The target is an endonuclease domain-containing protein from Microbacteriaceae, and the sequence shown may be just one domain of it. The binding site spans helices, strands and the loops beside them.

Target sequence: MPGAGLAVRFQQVVAGHRVDALIGERLVVQLDGFAFHSTAADRTRDAAHDRELVARGYTVLRFTYSEVLHRWDVVERSIARAIAQGAHLAR

The binder is a 121-residue nanobody with three binding loops, CDR1 to CDR3.

Starting sequence: QVQLVESGGGLVQAGGSLRLSCAASGRTFDIFLAGWFRQAPGKEREFVAVVDWYKGITDYAHSVKGRFTISRDNAKNTVYLQMNSLKPEDTAVYYCAVFDLSGSVGARRYWGQGTQVTVSS

A model of the two together, with the target as the first chain:
Amino acid sequence: MPGAGLAVRFQQVVAGHRVDALIGERLVVQLDGFAFHSTAADRTRDAAHDRELVARGYTVLRFTYSEVLHRWDVVERSIARAIAQGAHLAR
Amino acid sequence: QVQLVESGGGLVQAGGSLRLSCAASGRTFDIFLAGWFRQAPGKEREFVAVVDWYKGITDYAHSVKGRFTISRDNAKNTVYLQMNSLKPEDTAVYYCAVFDLSGSVGARRYWGQGTQVTVSS
Repeated sequence: MPGAGLAVRFQQVVAGHRVDALIGERLVVQLDGFAFHSTAADRTRDAAHDRELVARGYTVLRFTYSEVLHRWDVVERSIARAIAQGAHLAR
Repeated sequence: QVQLVESGGGLVQAGGSLRLSCAASGRTFDIFLAGWFRQAPGKEREFVAVVDWYKGITDYAHSVKGRFTISRDNAKNTVYLQMNSLKPEDTAVYYCAVFDLSGSVGARRYWGQGTQVTVSS
């Protein structure tokens, strides 16, 4: 039957940090806020968190709200490509 | 499949208020973001407001900050736009958008049919 979707879990705690979305077992999607609400310290912390997740075997896709709102084509292709490569699957 | 039904548009005098609603049905339990866009004749569609479905964090286009308030009701899968202090420049077709994470094919964006808002001077 078509339509058996992957589990998507929002605001999941992964490796001690809250992520915006977890698709399947290992595909993390993160949203940055608008630039007006993001500091350099915020970006540094997010980068470190993303590296920790990658080191633990997660795939991390990070998008800005601007990309979601104005460049959905980029977001859609990036997530679709990760899923096609099995990035959401358990190891 | 997600279906979006907008309501609440109409004709209002400058300074007045309208409240738009957008009800999402179908597979709306995967909503990531929801928002409102608008398009005036001869212009490109422009962002108005967005709400993060789970965190409740909102943001607005500069031109509507302080006048418009986006909100959502997770139980009803409905997003709202309260529009106060309306100006003739707010005249447009208003579109609801839902940004959904579909696990089988990736992310999907859905649009409503649009609802006309006309602000007379």

All structures and binding effects described here come from computation rather than experiment. Residues are numbered sequentially along each chain, not by an antibody scheme. Each step mutates the best binder so far, called the parent, which stays in place unless a variant improves on it.

## Step 1: F99→G

Does F99→G in CDR3 enhance binding to the target?

Result: No, predicted binding is greatly diminished. The parent's F99 rests against target V68 and W72. Glycine has no side chain to fill that space, a likely cause of the loss, though the variant cannot be placed reliably on the target.

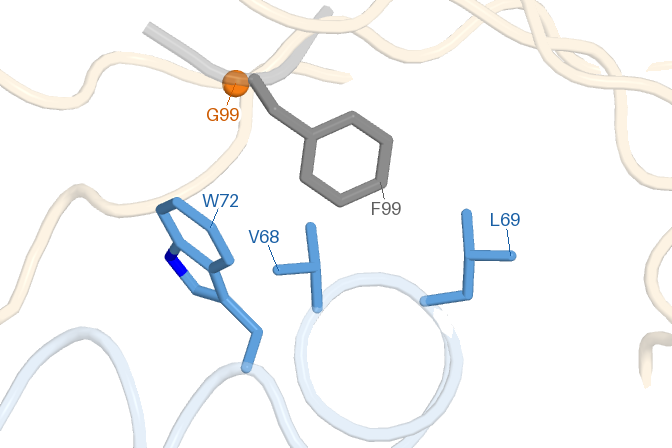
F99→G is laid onto the parent's pose beside target V68, L69 and W72, with the old side chain gray, the new residue orange and target residues blue. Throughout, dashed lines are the polar contacts of just the one model drawn; the text follows the consensus of the predictions, so the two can differ.

## Step 2: F99→L, D100→A, R109→W

Does the binder lose affinity with F99→L, D100→A and R109→W, all in CDR3?

Result: Yes, much predicted affinity is lost. L99 keeps target W72 but loses target V68, while A100 makes no lasting contact. W109 meets target L69 and W72 and hydrogen-bonds to the target's V68 backbone. However, the pose shifts and binder K55 loses its salt bridge to target D20, so local gains may be outweighed elsewhere.

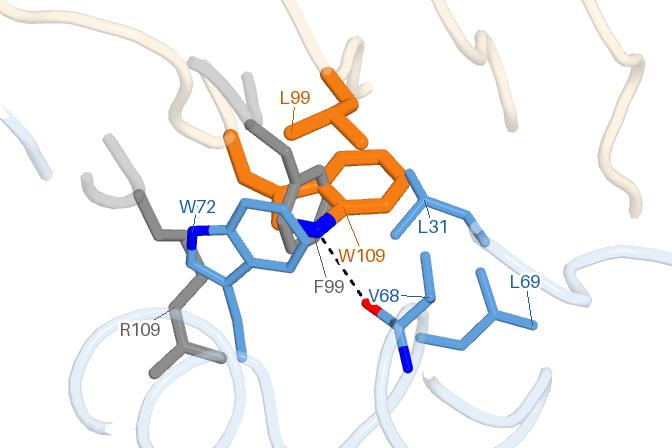
R109→W and F99→L appear with target L31, V68, L69 and W72.

## Step 3: G103→A, R108→L

Would G103→A and R108→L in CDR3 make the nanobody bind any differently?

Result: Yes, it is predicted to bind more strongly, and both mutations carry forward. Where glycine only brushes the surface, alanine's methyl group packs against target L6. L108 gives up a salt bridge to target E76 and merely grazes target W72. The new nonpolar contact plausibly helps, but neither mutation is tested alone.

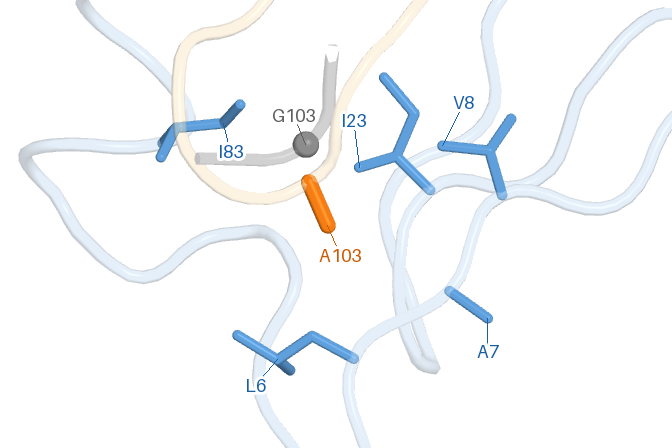
G103→A is shown near target L6, V8 and I83.

## Step 4: F32→R

Should F32→R in CDR1 bind worse than the parent?

Result: Yes, far worse in the prediction. F32 lies against target F10, D20, A21 and L31. Arginine keeps target L31, hydrogen-bonds to its backbone and forms a salt bridge with target D20, but the binder shifts and its K55 loses that same partner. Trading one salt bridge for another probably cannot repay the lost ring.

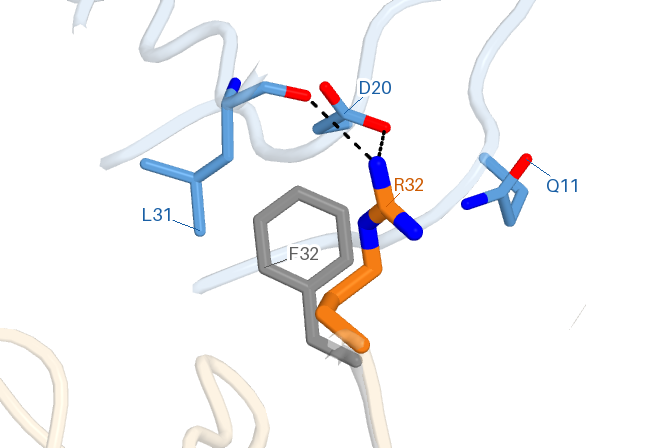
F32→R appears with target Q11, D20 and L31, the parent laid onto the new pose.

## Step 5: Y54→L, A107→K

Is binding enhanced by Y54→L in CDR2 with A107→K in CDR3?

Result: No, modelled binding falls sharply. L54 keeps target F10 but not Q11. A107 sits against target W72, whereas the long, charged lysine only skims target E76. The pose moves and binder A103 leaves target L6; either mutation could be responsible.

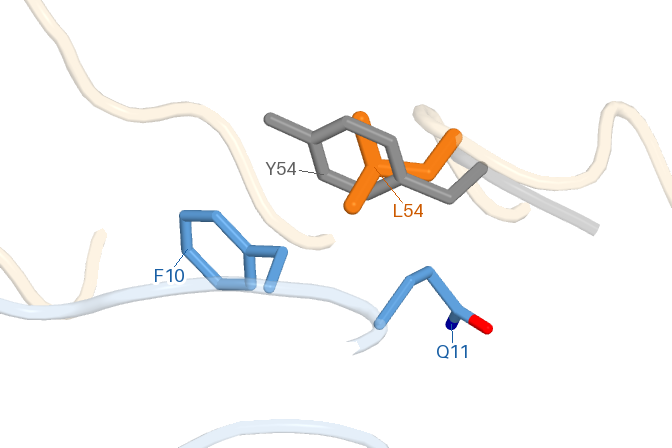
Y54→L is shown beside target F10 and Q11.

## Step 6: F99→Y, L101→S, R109→L

Does the CDR3 combination F99→Y, L101→S and R109→L cost affinity?

Result: Yes, the predicted loss is large, and no reliable pose emerges. In the parent, F99 and R109 both contact target W72, while L101 lies among target V8, I23 and V29. A small, polar serine seems ill suited to that greasy patch, but the three effects cannot be separated.

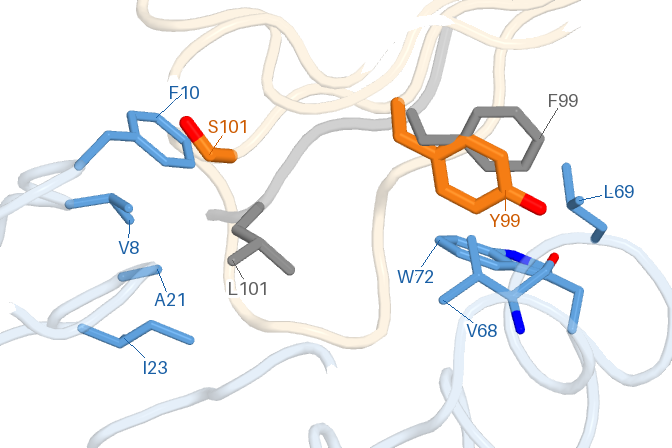
L101→S and F99→Y are laid onto the parent's pose near target V8, I23, V68 and W72.

## Step 7: F32→I, L101→H, S104→Y

Would F32→I, L101→H and S104→Y change how well the nanobody binds?

Result: Yes, it is expected to bind far more weakly. The variant removes a ring from target F10 and L31, brings polarity toward target V8 and I23, and enlarges a CDR3 residue that hardly reaches target I83. Disturbed hydrophobic packing is plausible, but the new pose is too uncertain to tell.

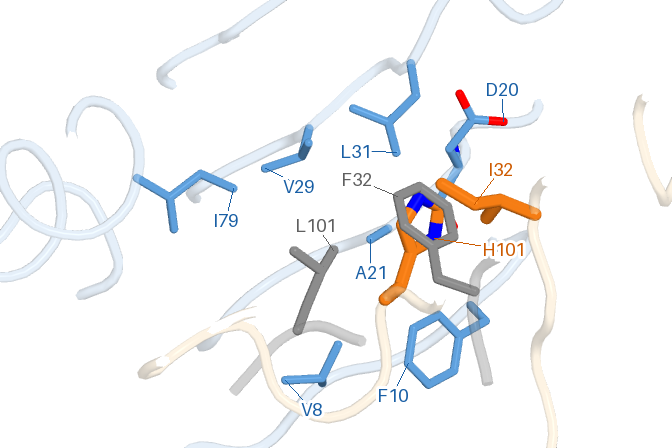
L101→H and F32→I appear with target V8, F10, V29 and L31.

## Step 8: D30→N

In choosing what to keep, should we expect D30→N in CDR1 to bind worse than the parent?

Result: No, it is predicted to bind better and becomes the parent. Aspartate contacts target F10, while asparagine reaches target V8 too. A neutral amide of similar size probably sits more comfortably against these nonpolar residues. Nearby contacts adjust: binder F32 gains target V68 but loses D20, and binder D52 gains target Y65.

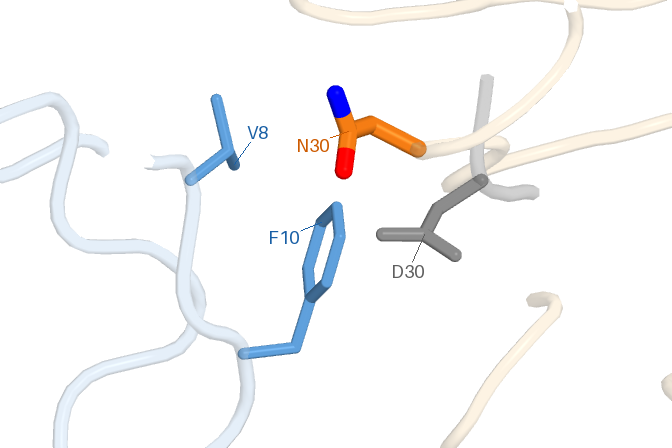
D30→N is shown beside target V8 and F10.

## Step 9: F99→A, L108→A

Do F99→A and L108→A enhance binding?

Result: No, computed binding is greatly diminished. F99 spans target V68, L69 and W72, of which alanine reaches only W72. Binder position 108 grazes that tryptophan both before and after, so the missing ring is the likelier cause.

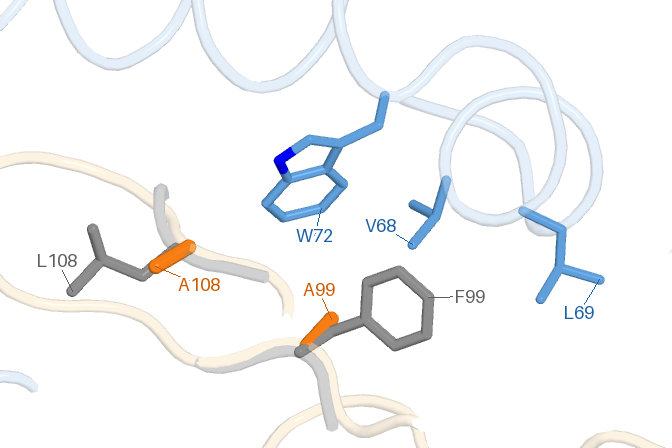
F99→A and L108→A appear with target V68, L69 and W72.

## Step 10: L33→K

Does L33→K in CDR1 lose affinity for the target?

Result: Yes, predicted affinity drops steeply. Leucine packs against target Y65 and V68; lysine instead meets target F34 and forms a salt bridge with target D20. The pose shifts, taking binder F47 and V50 off target L69. The charge seems to find its partner at the expense of hydrophobic packing.

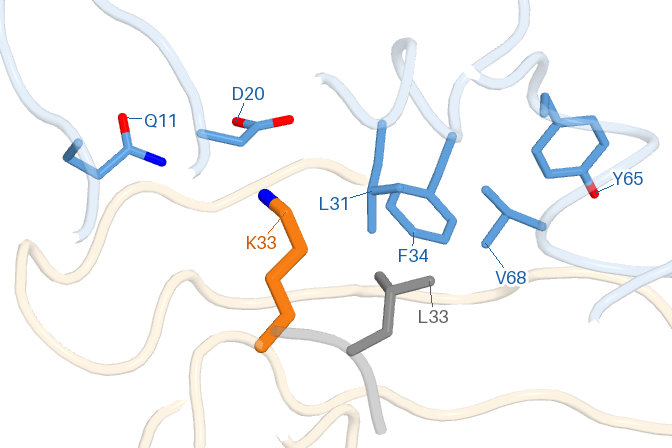
L33→K is shown among target D20, F34, Y65 and V68.

## Step 11: F99→N, A103→M

Would F99→N with A103→M bind any differently from the parent?

Result: Yes, far more weakly in the model. Methionine extends beyond target L6 to A7, V8, I23 and H88, but N99 loses target V68 and L69, keeping only W72. Wider contact at binder position 103 apparently cannot replace the ring, and may carry its own cost.

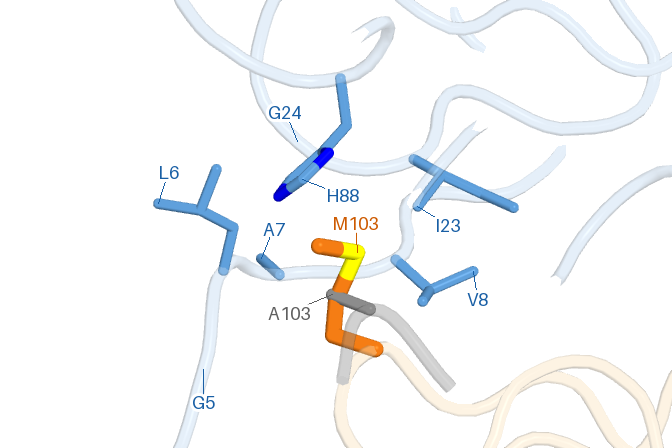
A103→M appears with target L6, A7, V8, I23 and H88.

## Step 12: S102→N, S104→T

Should S102→N with S104→T, both in CDR3, bind worse than the parent?

Result: No, predicted binding is about the same, and the parent stays. Old and new residues alike only brush the surface around target V8 and I83, which probably leaves these modest polar swaps little to alter.

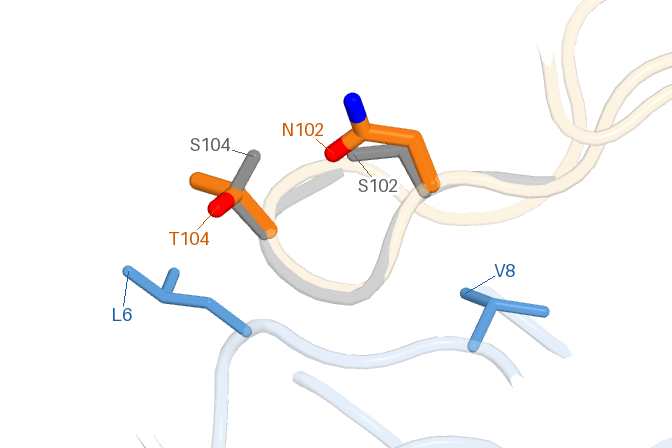
S102→N and S104→T are shown near target L6 and V8.

## Step 13: S104→T

Is binding enhanced by S104→T alone?

Result: No, it is essentially unaltered in the prediction, so the mutation is not kept. Threonine adds a faint touch on target L6 to serine's faint touch on target I83, seemingly too little to matter.

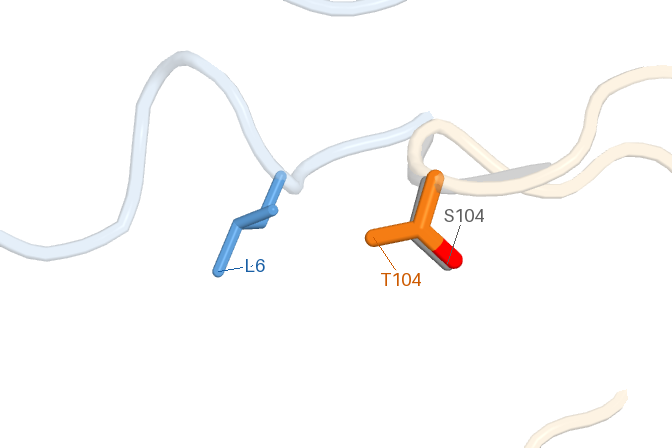
S104→T appears beside target L6.

## Step 14: F29→S, Y54→H, F99→Y

Does the binder lose affinity with F29→S, Y54→H and F99→Y, one in each loop?

Result: No, it gains predicted affinity, and all three carry forward. F29 has no stable target contact, and serine just brushes target F10. H54 keeps target F10, while binder K55 takes up the contact with target Q11. Y99 covers target V68, L69 and W72 as phenylalanine does. No single mutation earns the credit, but tyrosine's fit here suggests that the loss in step 6 owes more to the other two mutations there.

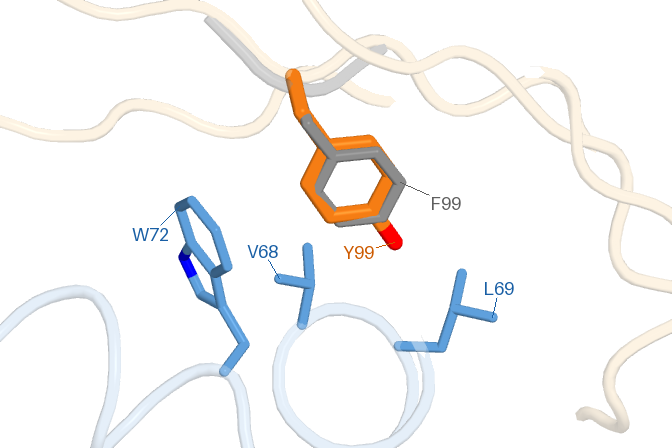
F99→Y is shown against target V68, L69 and W72.

## Step 15: N30→R, L33→K, R109→G

Would N30→R, L33→K and R109→G make any difference to binding?

Result: Yes, predicted binding is far weaker, with no dependable pose. In the parent, N30 contacts target V8 and F10, L33 target Y65 and V68, and R109 target W72. L33→K is costly alone in step 10, making it a suspect, though the others may contribute.

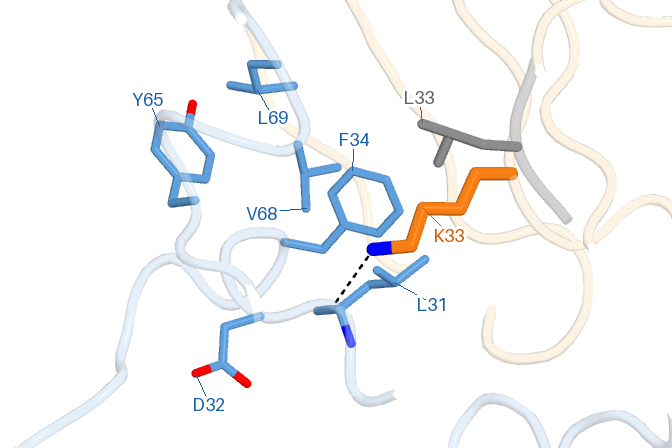
L33→K appears with target L31, F34, Y65 and V68.

## Step 16: N30→L, G106→H

Should we expect N30→L with G106→H to bind worse than the parent?

Result: Yes, the model has it binding far worse. L30 keeps target V8 but loses F10. In CDR3, G106 lightly touches target I79 and I83, and histidine instead skims target E76 and A80. Binder L101 also loses target I23. These small changes do not fully explain so large a drop.

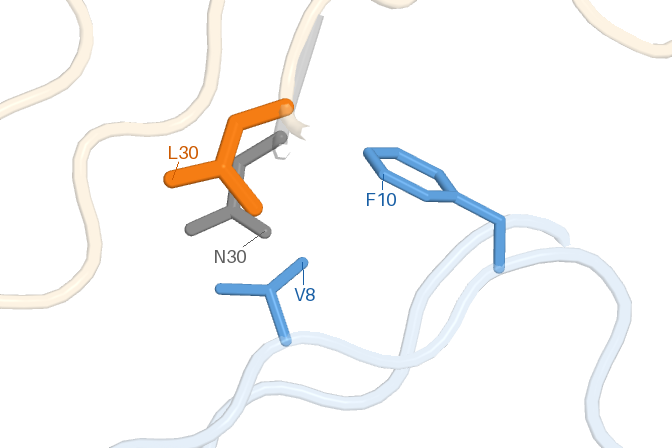
N30→L is shown beside target V8 and F10.

## Step 17: L33→M, K55→T, A103→H

Do L33→M, K55→T and A103→H enhance binding?

Result: No, predicted binding is much diminished. In CDR2, K55 forms a salt bridge with target D20 and hydrogen bonds to target Y65 and the L31 backbone; the shorter threonine retains only the packing against target Q11. M33 trades target Y65 for F34, and H103 hydrogen-bonds to the target's L6 backbone in place of H88. Losing lysine's polar network is a plausible cause, though it is not isolated.

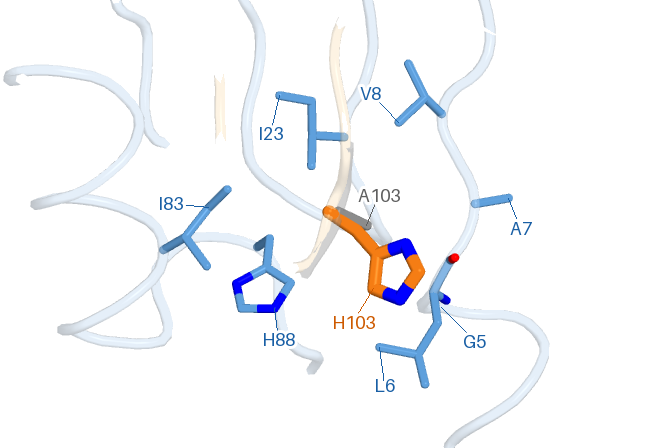
A103→H appears among target L6, V8, I23 and H88.

## Step 18: V105→S

Does V105→S in CDR3 cost affinity?

Result: No, computed affinity is preserved, and the parent stays. Valine scarcely reaches target A80 and I83, and serine makes no lasting contact, so there is probably little to lose.

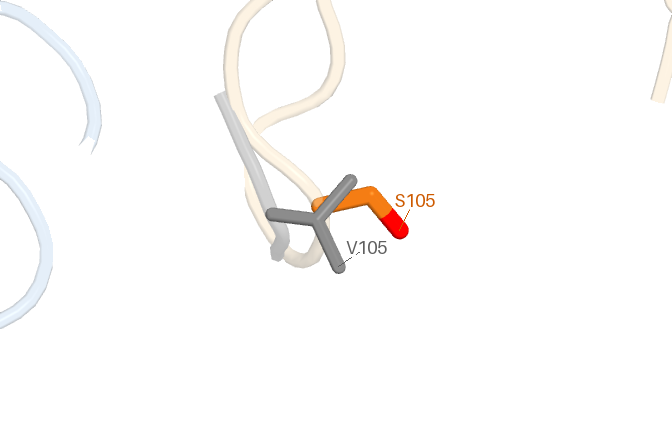
V105→S is shown with no target residue close enough to draw.

## Step 19: Y99→V, L101→S, R109→E

Would Y99→V, L101→S and R109→E leave binding any different?

Result: Yes, it is predicted to be far weaker, and the variant has no trustworthy pose. Valine removes the ring from target V68, L69 and W72, serine replaces the leucine against target V8, F10 and I23, and glutamate reverses the charge beside target W72. CDR3 probably loses its hold on both patches.

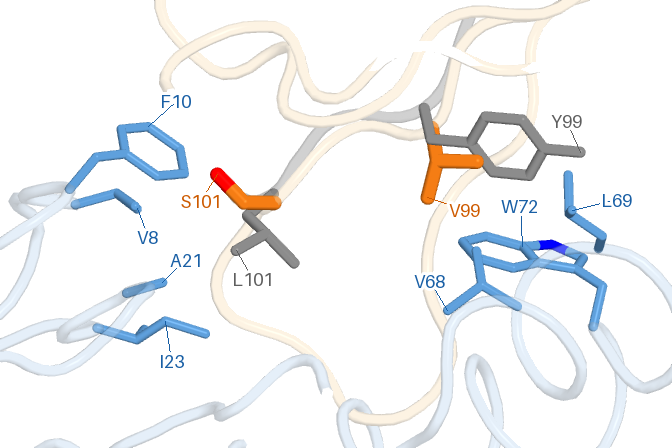
L101→S and Y99→V are laid onto the parent's pose near target V8, F10, V68 and W72.

## What the target wants

The best design is that of step 14, predicted to bind far better than the start. It carries F29→S, D30→N, Y54→H, F99→Y, G103→A and R108→L, and its interface is modelled with confidence.

Final sequence: QVQLVESGGGLVQAGGSLRLSCAASGRTSNIFLAGWFRQAPGKEREFVAVVDWHKGITDYAHSVKGRFTISRDNAKNTVYLQMNSLKPEDTAVYYCAVYDLSASVGALRYWGQGTQVTVSS

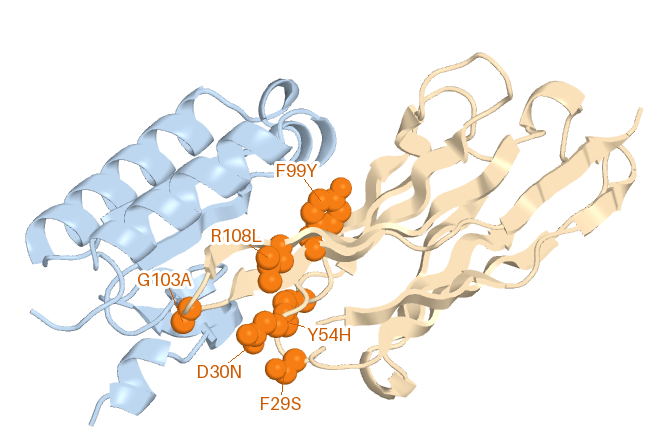
The final complex shows the target in pale blue and the binder in pale orange, with side chains that differ from the start as orange spheres.

The predictions favor a binder that covers two hydrophobic patches. On the target's helical patch of V68, L69 and W72, they favor an aromatic ring, phenylalanine or tyrosine, at binder position 99. It is supported by binder L33, A107 and R109, along with F37, F47 and V50. On the target's strand patch of V8, F10, I23 and L31, they favor binder F32 and L101, with neutral asparagine preferred to aspartate at position 30.

Polar contacts complete the interface, with binder K55 pairing with target D20 and binder D52 hydrogen-bonding to target Y65. At the edge, binder A103 suits target L6. The evidence for binder positions 55, 101, 103, 107 and 109 comes only from combined mutations, so it is less certain.

The predictions disfavor removing the ring at binder position 99 or placing positive charge at 32 or 33, even when a new salt bridge results. Polar replacements for binder L101 are probably best avoided too. The modest swaps tried at binder positions 102, 104 and 105 make little predicted difference.